Interviewer: A glutamate on a helix, right beside a hydrophobic patch, marks this site on a MarR family transcriptional regulator from Enterobacterales. The binder is a nanobody, numbered sequentially rather than by an antibody scheme.

The target is: MIYCKRVYESVSPEDGYRVLVDRLWPRGIKKTDLQYREWNKEVAPSNELRKWFHQNTDQFSAFIERYYQELNNNPQSWVALIEKAQQGNLTLLYSAKDAEHNQAQVLKAFIEENIQSLDK

The starting nanobody is: QVQLVESGGGLVQPGGSLRLSCAASGFVFGLYIMNWVRQPPGKGLEWVSAIRRFLGRTYYADSVEGRFTIIRDNDKKMVYLQMTSLKTEDTAVYYCARVRGRIRRGYLESVDPEGQGTQVTVSS

Backbone model:
Amino acid sequence: MIYCKRVYESVSPEDGYRVLVDRLWPRGIKKTDLQYREWNKEVAPSNELRKWFHQNTDQFSAFIERYYQELNNNPQSWVALIEKAQQGNLTLLYSAKDAEHNQAQVLKAFIEENIQSLDK
Amino acid sequence: QVQLVESGGGLVQPGGSLRLSCAASGFVFGLYIMNWVRQPPGKGLEWVSAIRRFLGRTYYADSVEGRFTIIRDNDKKMVYLQMTSLKTEDTAVYYCARVRGRIRRGYLESVDPEGQGTQVTVSS
């Protein structure tokens, strides 16, 4: 299973492999206090896309398309995450307040479709 | 609240064409795989077509391949089914349906409709 979880939520055994997918470190959390196996800055949206979306929060469809293009152009950042998702639970940690309109949700959907491509 | 509203059905002669529409609201449309399913008279649901969230890759049941085209518009939150070369066996109530998880061939047969559907009747 692939989960998306805010960094401020409690850790659960069902989380499995916990990976932070923000490019910037979450506000209000010491690095020693967050339980995570990996901080993958390279899989997060570029600084340019993040800033653009911050100013254009009503354009989530456009964010999905642009972030999808970034992921396609950088497979090295996410190929290992597919392997983790196939081996057990994968939890994508994020800090954004909107639980539905954030990059972790897009990345979850992207990984799910790339696993399905392997099932051709 | 999730809503899927189908429209565009009607009565058409064999060989005719129709374009079905599905208006979606209440969920993040761009993160869902969108599907058409249909229910012929006196039969259960059968899967018709699917379109992926990304790259627009499409999938069709053997019975409609080459005749039907699924299209999605993420900005307008719409799914369409362009039907051509219609046959009497295409007569059914058509529903759009959403899936979040994986696509597997055959697995989409368990996707339940959430809207009222739109009637397509192909009759001479």

How do they meet?

Designer: That glutamate, the target's Glu113, forms salt bridges with the binder's Arg52 and Arg53. Next to it, the binder's Phe54 and Leu31 cover the patch around target Ile64. Every structure and outcome here comes from computer prediction, with nothing measured in an experiment.

Interviewer: Call the best design so far the baseline. What does R53P do to it?

Designer: Predicted affinity falls. The binder's Arg53 pairs with target Glu112 and Glu113, rests on Ala109, and hydrogen-bonds to Glu113 through its backbone. The mutant has no reliable placement on the target. Proline lacks both the charge and the backbone NH, and either loss could matter.

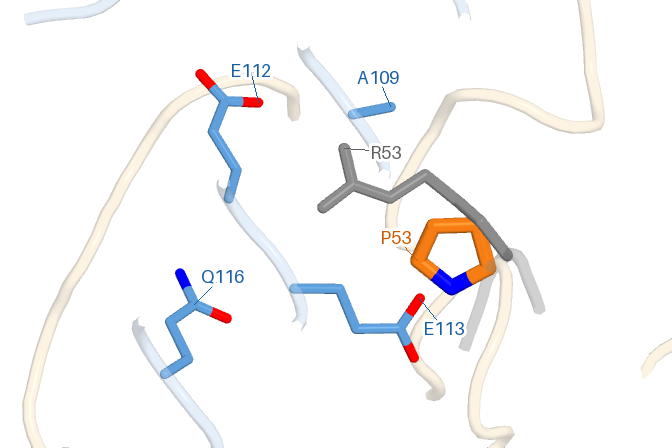
R53P, with the old side chain in gray, the new one in orange, and target Ala109, Glu112, Glu113 and Gln116 in blue. Here and below, any dashes link polar atoms that lie close in one sampled model; a bond that most other predictions lack is treated as absent in the text.

Interviewer: And I103L?

Designer: It is predicted to be harmless but no help, so the baseline stays. The backbone of binder Ile103 hydrogen-bonds to target Gln116, while leucine makes no lasting contact. That bond apparently counts for little.

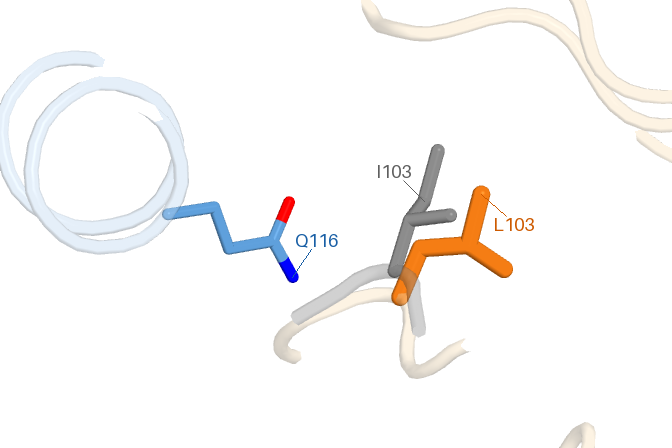
I103L beside target Gln116.

Interviewer: What about F54K?

Designer: The modelled interaction gets far weaker. The binder's Phe54 lies against target Ile64, Tyr68, Ala109, Phe110 and Glu113, and with lysine the binding arrangement becomes uncertain. A flexible, charged chain is probably a poor substitute for a ring on this largely nonpolar surface.

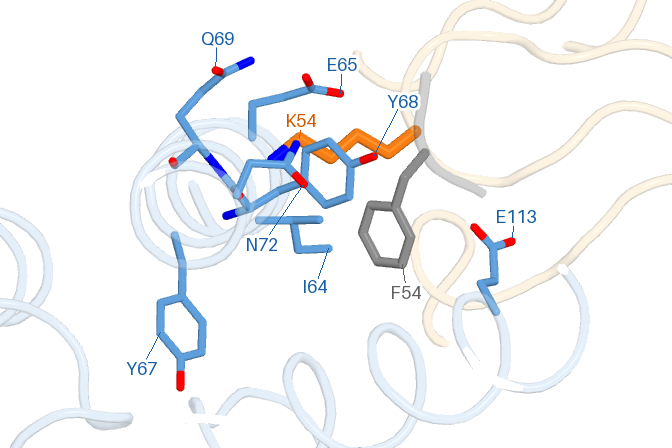
F54K laid onto the earlier design's pose, near target Ile64, Tyr68 and Glu113.

Interviewer: Suppose R53Y, L55G, R100Y and R104F come together.

Designer: That mutant scores far below the baseline and cannot be placed with confidence. It gives up Arg53's charge beside the target glutamates, Leu55's packing on target Tyr68, and the Arg100 side chain that hydrogen-bonds to target Gln105. Arg104 only grazes target Asp119. No single swap can be blamed.

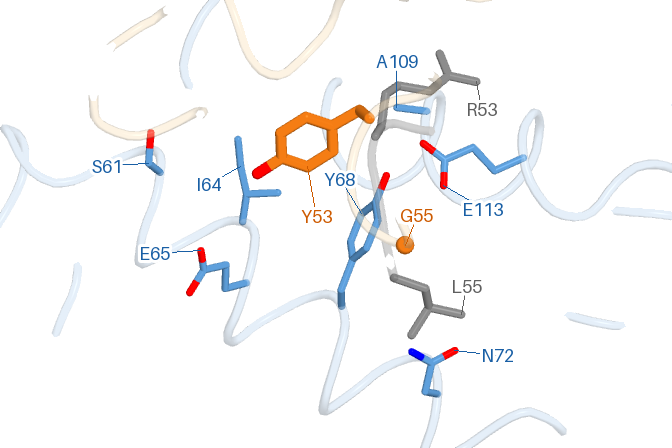
R53Y and L55G, with target Tyr68, Ala109 and Glu113.

Interviewer: How about F54I, R57Y, G101Q and R104K?

Designer: Predicted affinity falls sharply, and no dependable complex emerges. In the baseline, binder Arg57 has no stable partner, Gly101 brushes target Glu112 and Gln116, and Arg104 is peripheral. Phe54 is the most engaged, which makes its loss the natural suspect, though the swaps are not separated.

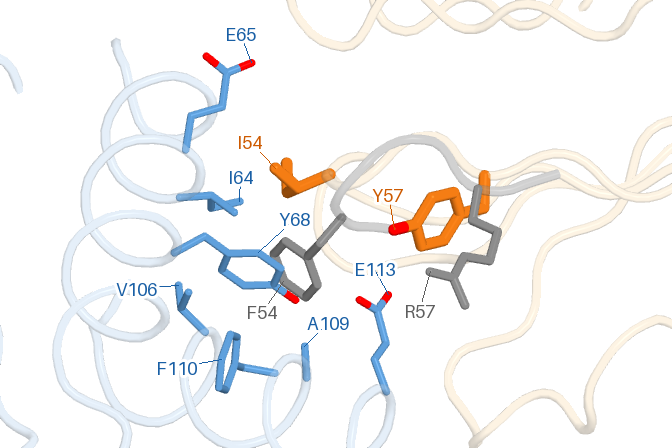
F54I and R57Y, with target Ile64, Tyr68, Phe110 and Glu113.

Interviewer: What happens with L55N alone?

Designer: It is predicted to bind better and becomes the baseline. The binder's Leu55 packs against target Tyr68, whereas asparagine hardly reaches it, so the contacts don't explain the gain. Perhaps a polar side chain suits the rim of the patch.

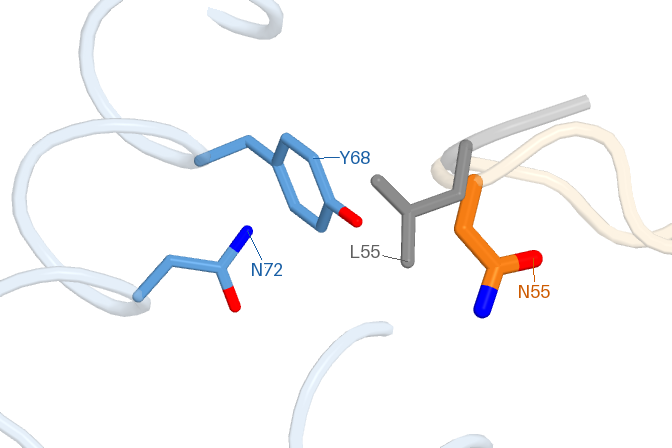
L55N near target Tyr68 and Asn72.

Interviewer: From there, what do R53H, F54Q, R100H and R102I do?

Designer: Together they are predicted to be very harmful, leaving the nanobody's position unresolved. Phe54's ring goes, along with the arginines at 53 and 100. So does Arg102, which in this baseline lies on target Ile115 and Gln116 and pairs with Asp119. Losing packing and charge together may be too much, but the shares are unknown.

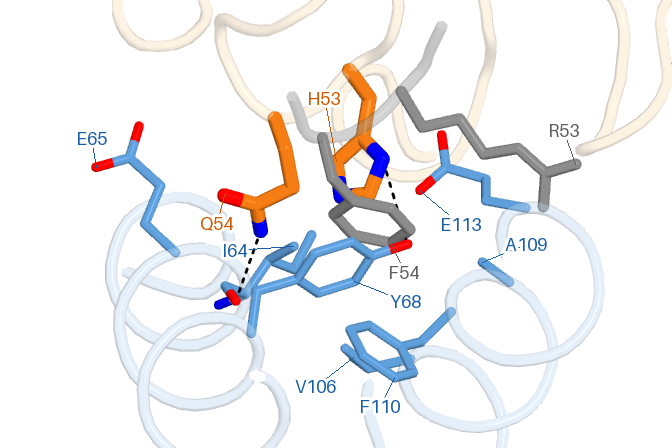
F54Q and R53H, with target Ile64, Tyr68, Ala109 and Glu113.

Interviewer: And R57K, R102V, I103V and Y107R?

Designer: The modelled interaction gets stronger, and all four are carried forward. Binder Lys57 forms a salt bridge with target Asp119, where Arg57 has no steady partner. Val102 gives up the arginine's bridge to Asp119 but sits against target Glu112 as well as Ile115 and Gln116. Position 103 moves from skimming target Gln116 to packing on Leu118. Neither residue at binder position 107 makes a steady contact.

Elsewhere, binder Leu31 gains target Ala109, binder Tyr59 gains Leu118, and the backbone of binder Gly101 bonds to Glu112, while binder Val28 loses His101. The interface seems to settle differently, and the credit belongs to the group.

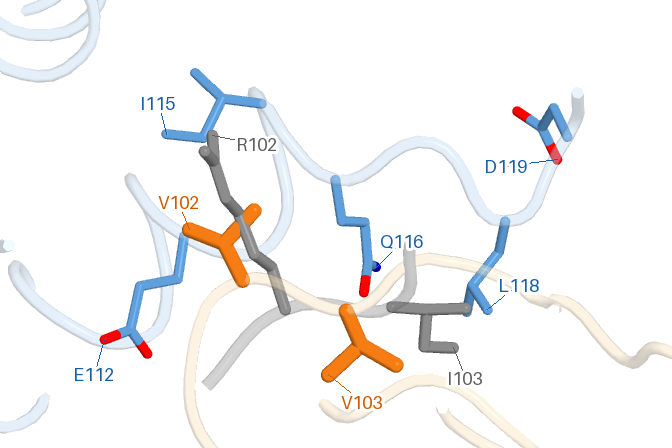
R102V and I103V, with target Glu112, Ile115, Gln116, Leu118 and Asp119.

Interviewer: What of R52K, Y59W, R100Y and V102K?

Designer: This mutant is predicted to bind much worse. In the baseline, binder Arg52 leans on target Glu113 and pairs with Asp119, binder Tyr59 covers Leu118 and Asp119, and Arg100 and Val102 hold the target helix. No trustworthy structure remains to show which disruption matters most.

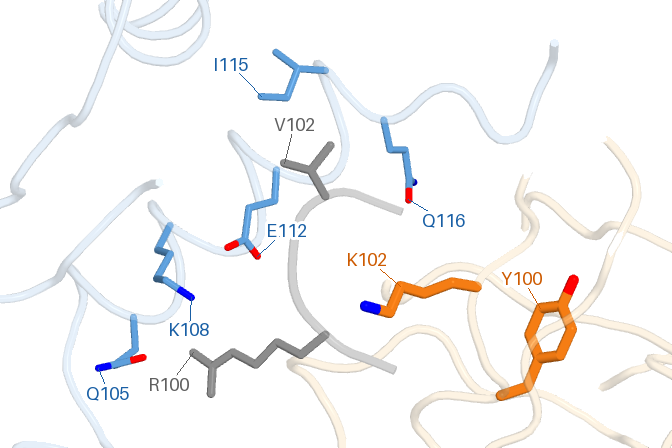
V102K and R100Y laid onto the earlier design's pose, with target Gln105, Lys108, Glu112 and Ile115.

Interviewer: What if V102R alone restores that arginine?

Designer: It scores below the baseline, so valine stays. Arginine keeps target Gln116 but loses the packing on Glu112 and Ile115. Binder Gly101 also loses its backbone bond, and Leu31 and Phe54 lose target Ala109 and Val106 respectively. This isolates a benefit of valine in this background, probably because a compact side chain lets the loop sit close to the helix.

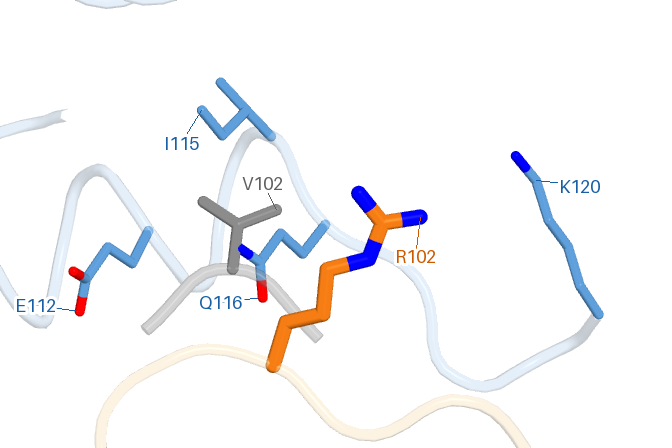
V102R, with target Glu112, Ile115, Gln116 and Lys120.

Interviewer: How does N55D fare?

Designer: Predicted affinity rises, making this the new baseline. Binder Asn55 only brushes target Tyr68 and Glu113, while Asp55 hydrogen-bonds to Glu113 through its backbone. Binder Arg105 gains a bond to the backbone of target Leu118, though Arg53 slips off Ala109. Aspartate does put a negative charge near Glu113. The neighboring binder arginines may offset it, or the new bonds may outweigh it.

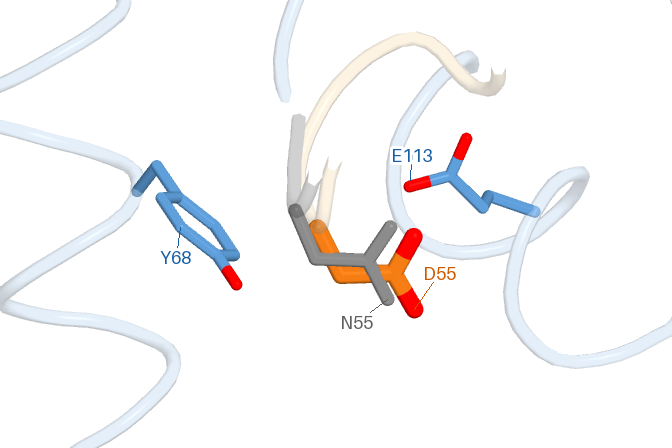
N55D beside target Tyr68 and Glu113.

Interviewer: Take V28T, Y32F, D55G and V102A together.

Designer: The modelled interaction gets much weaker, with no convincing bound arrangement. In the baseline, binder Val28 rests on target Phe60, Asp55 bonds to Glu113 and Val102 packs on the helix, while Tyr32 has no consistent contact. Reduced nonpolar packing and a looser backbone at 55 could both contribute.

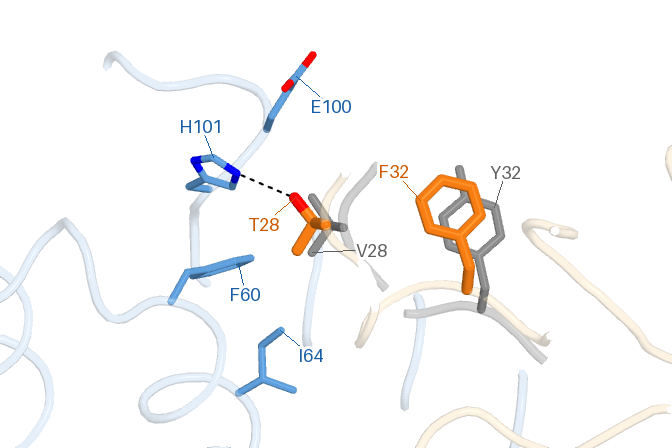
V28T and Y32F, with target Phe60, Ile64, Glu100 and His101.

Interviewer: And G30N, I33L, R52F and F54I?

Designer: They score far below the baseline, and the mutant's placement is uncertain. Binder Gly30 and Ile33 touch the target only lightly. Arg52, however, holds target Glu113 by a salt bridge and a bond to its backbone, and also lies against Leu118. Phenylalanine cannot supply those polar contacts, and the Phe54 ring disappears too, so either change could be responsible.

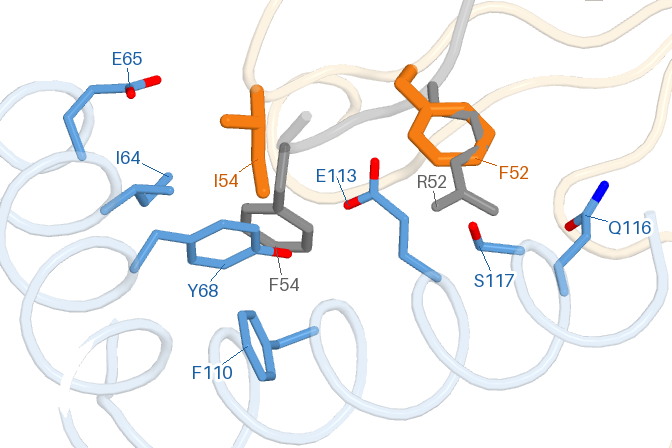
F54I and R52F, with target Ile64, Tyr68, Phe110 and Glu113.

Interviewer: What does F54V do by itself?

Designer: Predicted affinity falls steeply. Binder Phe54 spans target Ile64, Tyr68, Val106, Ala109, Phe110 and Glu113, but valine reaches only Tyr68. The backbone bonds from binder positions 54 and 55 to Glu113 vanish, as does Lys57's salt bridge. Taken with F54K, this suggests that the patch needs a ring's size and shape as well as nonpolar character.

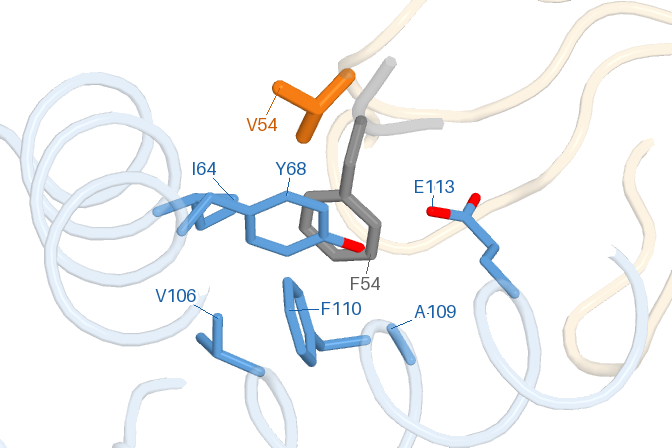
F54V among target Ile64, Tyr68, Val106, Ala109, Phe110 and Glu113.

Interviewer: What about L108V?

Designer: The swap is predicted to be harmful. Binder Leu108 reaches target Leu118, and the shorter valine makes no steady contact. Binder Tyr59 also loses Leu118, and binder Lys57 and Asp62 lose their bridges to target Asp119 and Lys120. Leucine may help hold the target's tail where these residues can meet it.

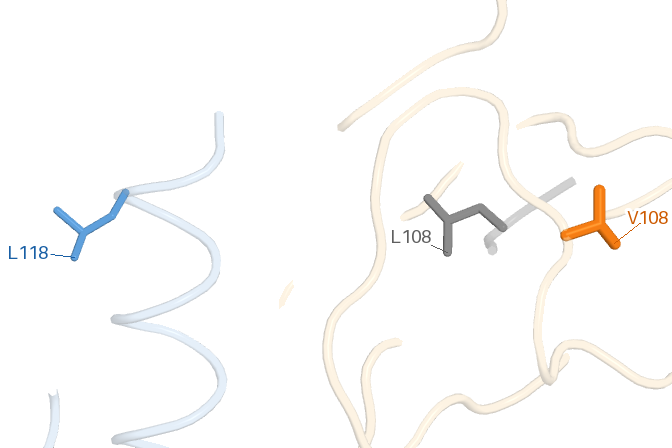
L108V beside target Leu118.

Interviewer: How does K57Y compare?

Designer: It is predicted to bind worse. Binder Lys57 pairs with target Asp119, whereas tyrosine merely grazes Lys120. Binder Asp62 loses its salt bridge, and Arg52 and Arg105 lose their bonds to the target backbone. New packing between binder Val103 and target Gln116 apparently doesn't compensate.

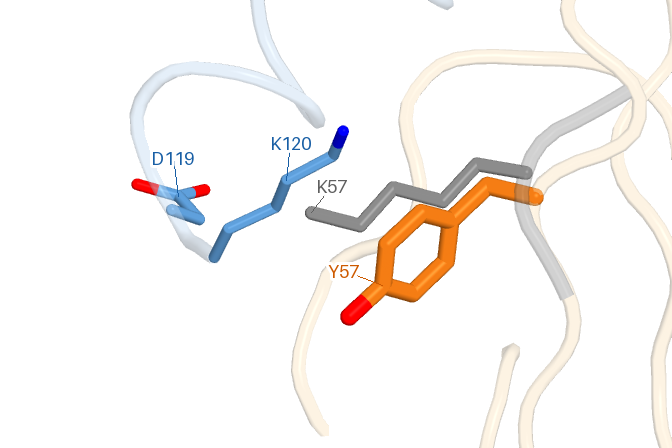
K57Y near target Asp119 and Lys120.

Interviewer: And K57H?

Designer: The modelled interaction gets weaker. Histidine loses the bridge to target Asp119 and finds no stable replacement. Binder Arg52 and Asp55 lose hydrogen bonds with target Glu113, and Tyr59 leaves Leu118. Tyrosine is neutral and histidine mostly so, which points to a need for positive charge. Geometry probably matters too, since the original arginine makes no such bridge in the earlier baselines.

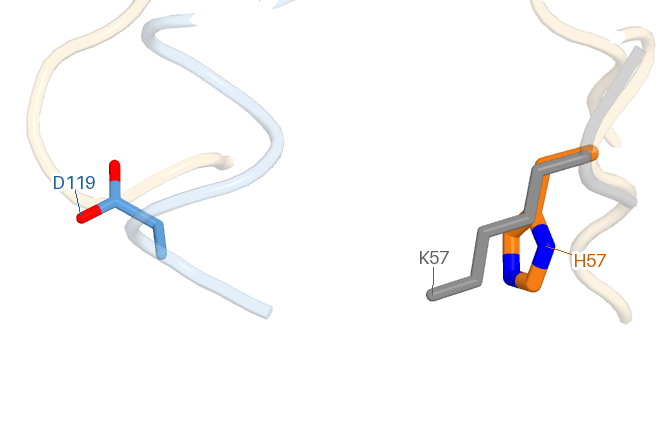
K57H near target Asp119.

Interviewer: Which design comes out best overall?

Designer: The one carrying L55D, R57K, R102V, I103V and Y107R relative to the start. It is predicted to bind far better than the starting nanobody, and its interface is modelled with confidence.

Its sequence is: QVQLVESGGGLVQPGGSLRLSCAASGFVFGLYIMNWVRQPPGKGLEWVSAIRRFDGKTYYADSVEGRFTIIRDNDKKMVYLQMTSLKTEDTAVYYCARVRGVVRRGRLESVDPEGQGTQVTVSS

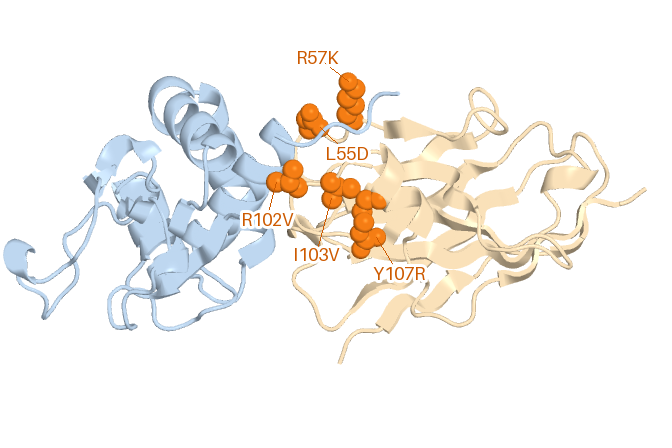
The whole final complex, with the target in pale blue, the binder in pale orange, and side chains that differ from the start as orange spheres.

Interviewer: So what does this target want from a binder?

Designer: The predictions favor phenylalanine at binder position 54 on the hydrophobic patch, supported by Leu31, with arginines at 52 and 53 engaging target Glu113. At 55 they prefer aspartate to asparagine, and asparagine to leucine, despite the nearby negative charge. At 102 they favor a compact valine against the helix. Along the target's tail, they favor Lys57 opposite Asp119 and a leucine at 108 long enough to join Tyr59 and Val103 around Leu118.

They argue against a small or charged residue at 54, proline at 53, arginine at 102, a neutral ring at 57 and a shorter side chain at 108. Charge alone is a poor guide here, so judge each swap also by what happens to the contacts around it.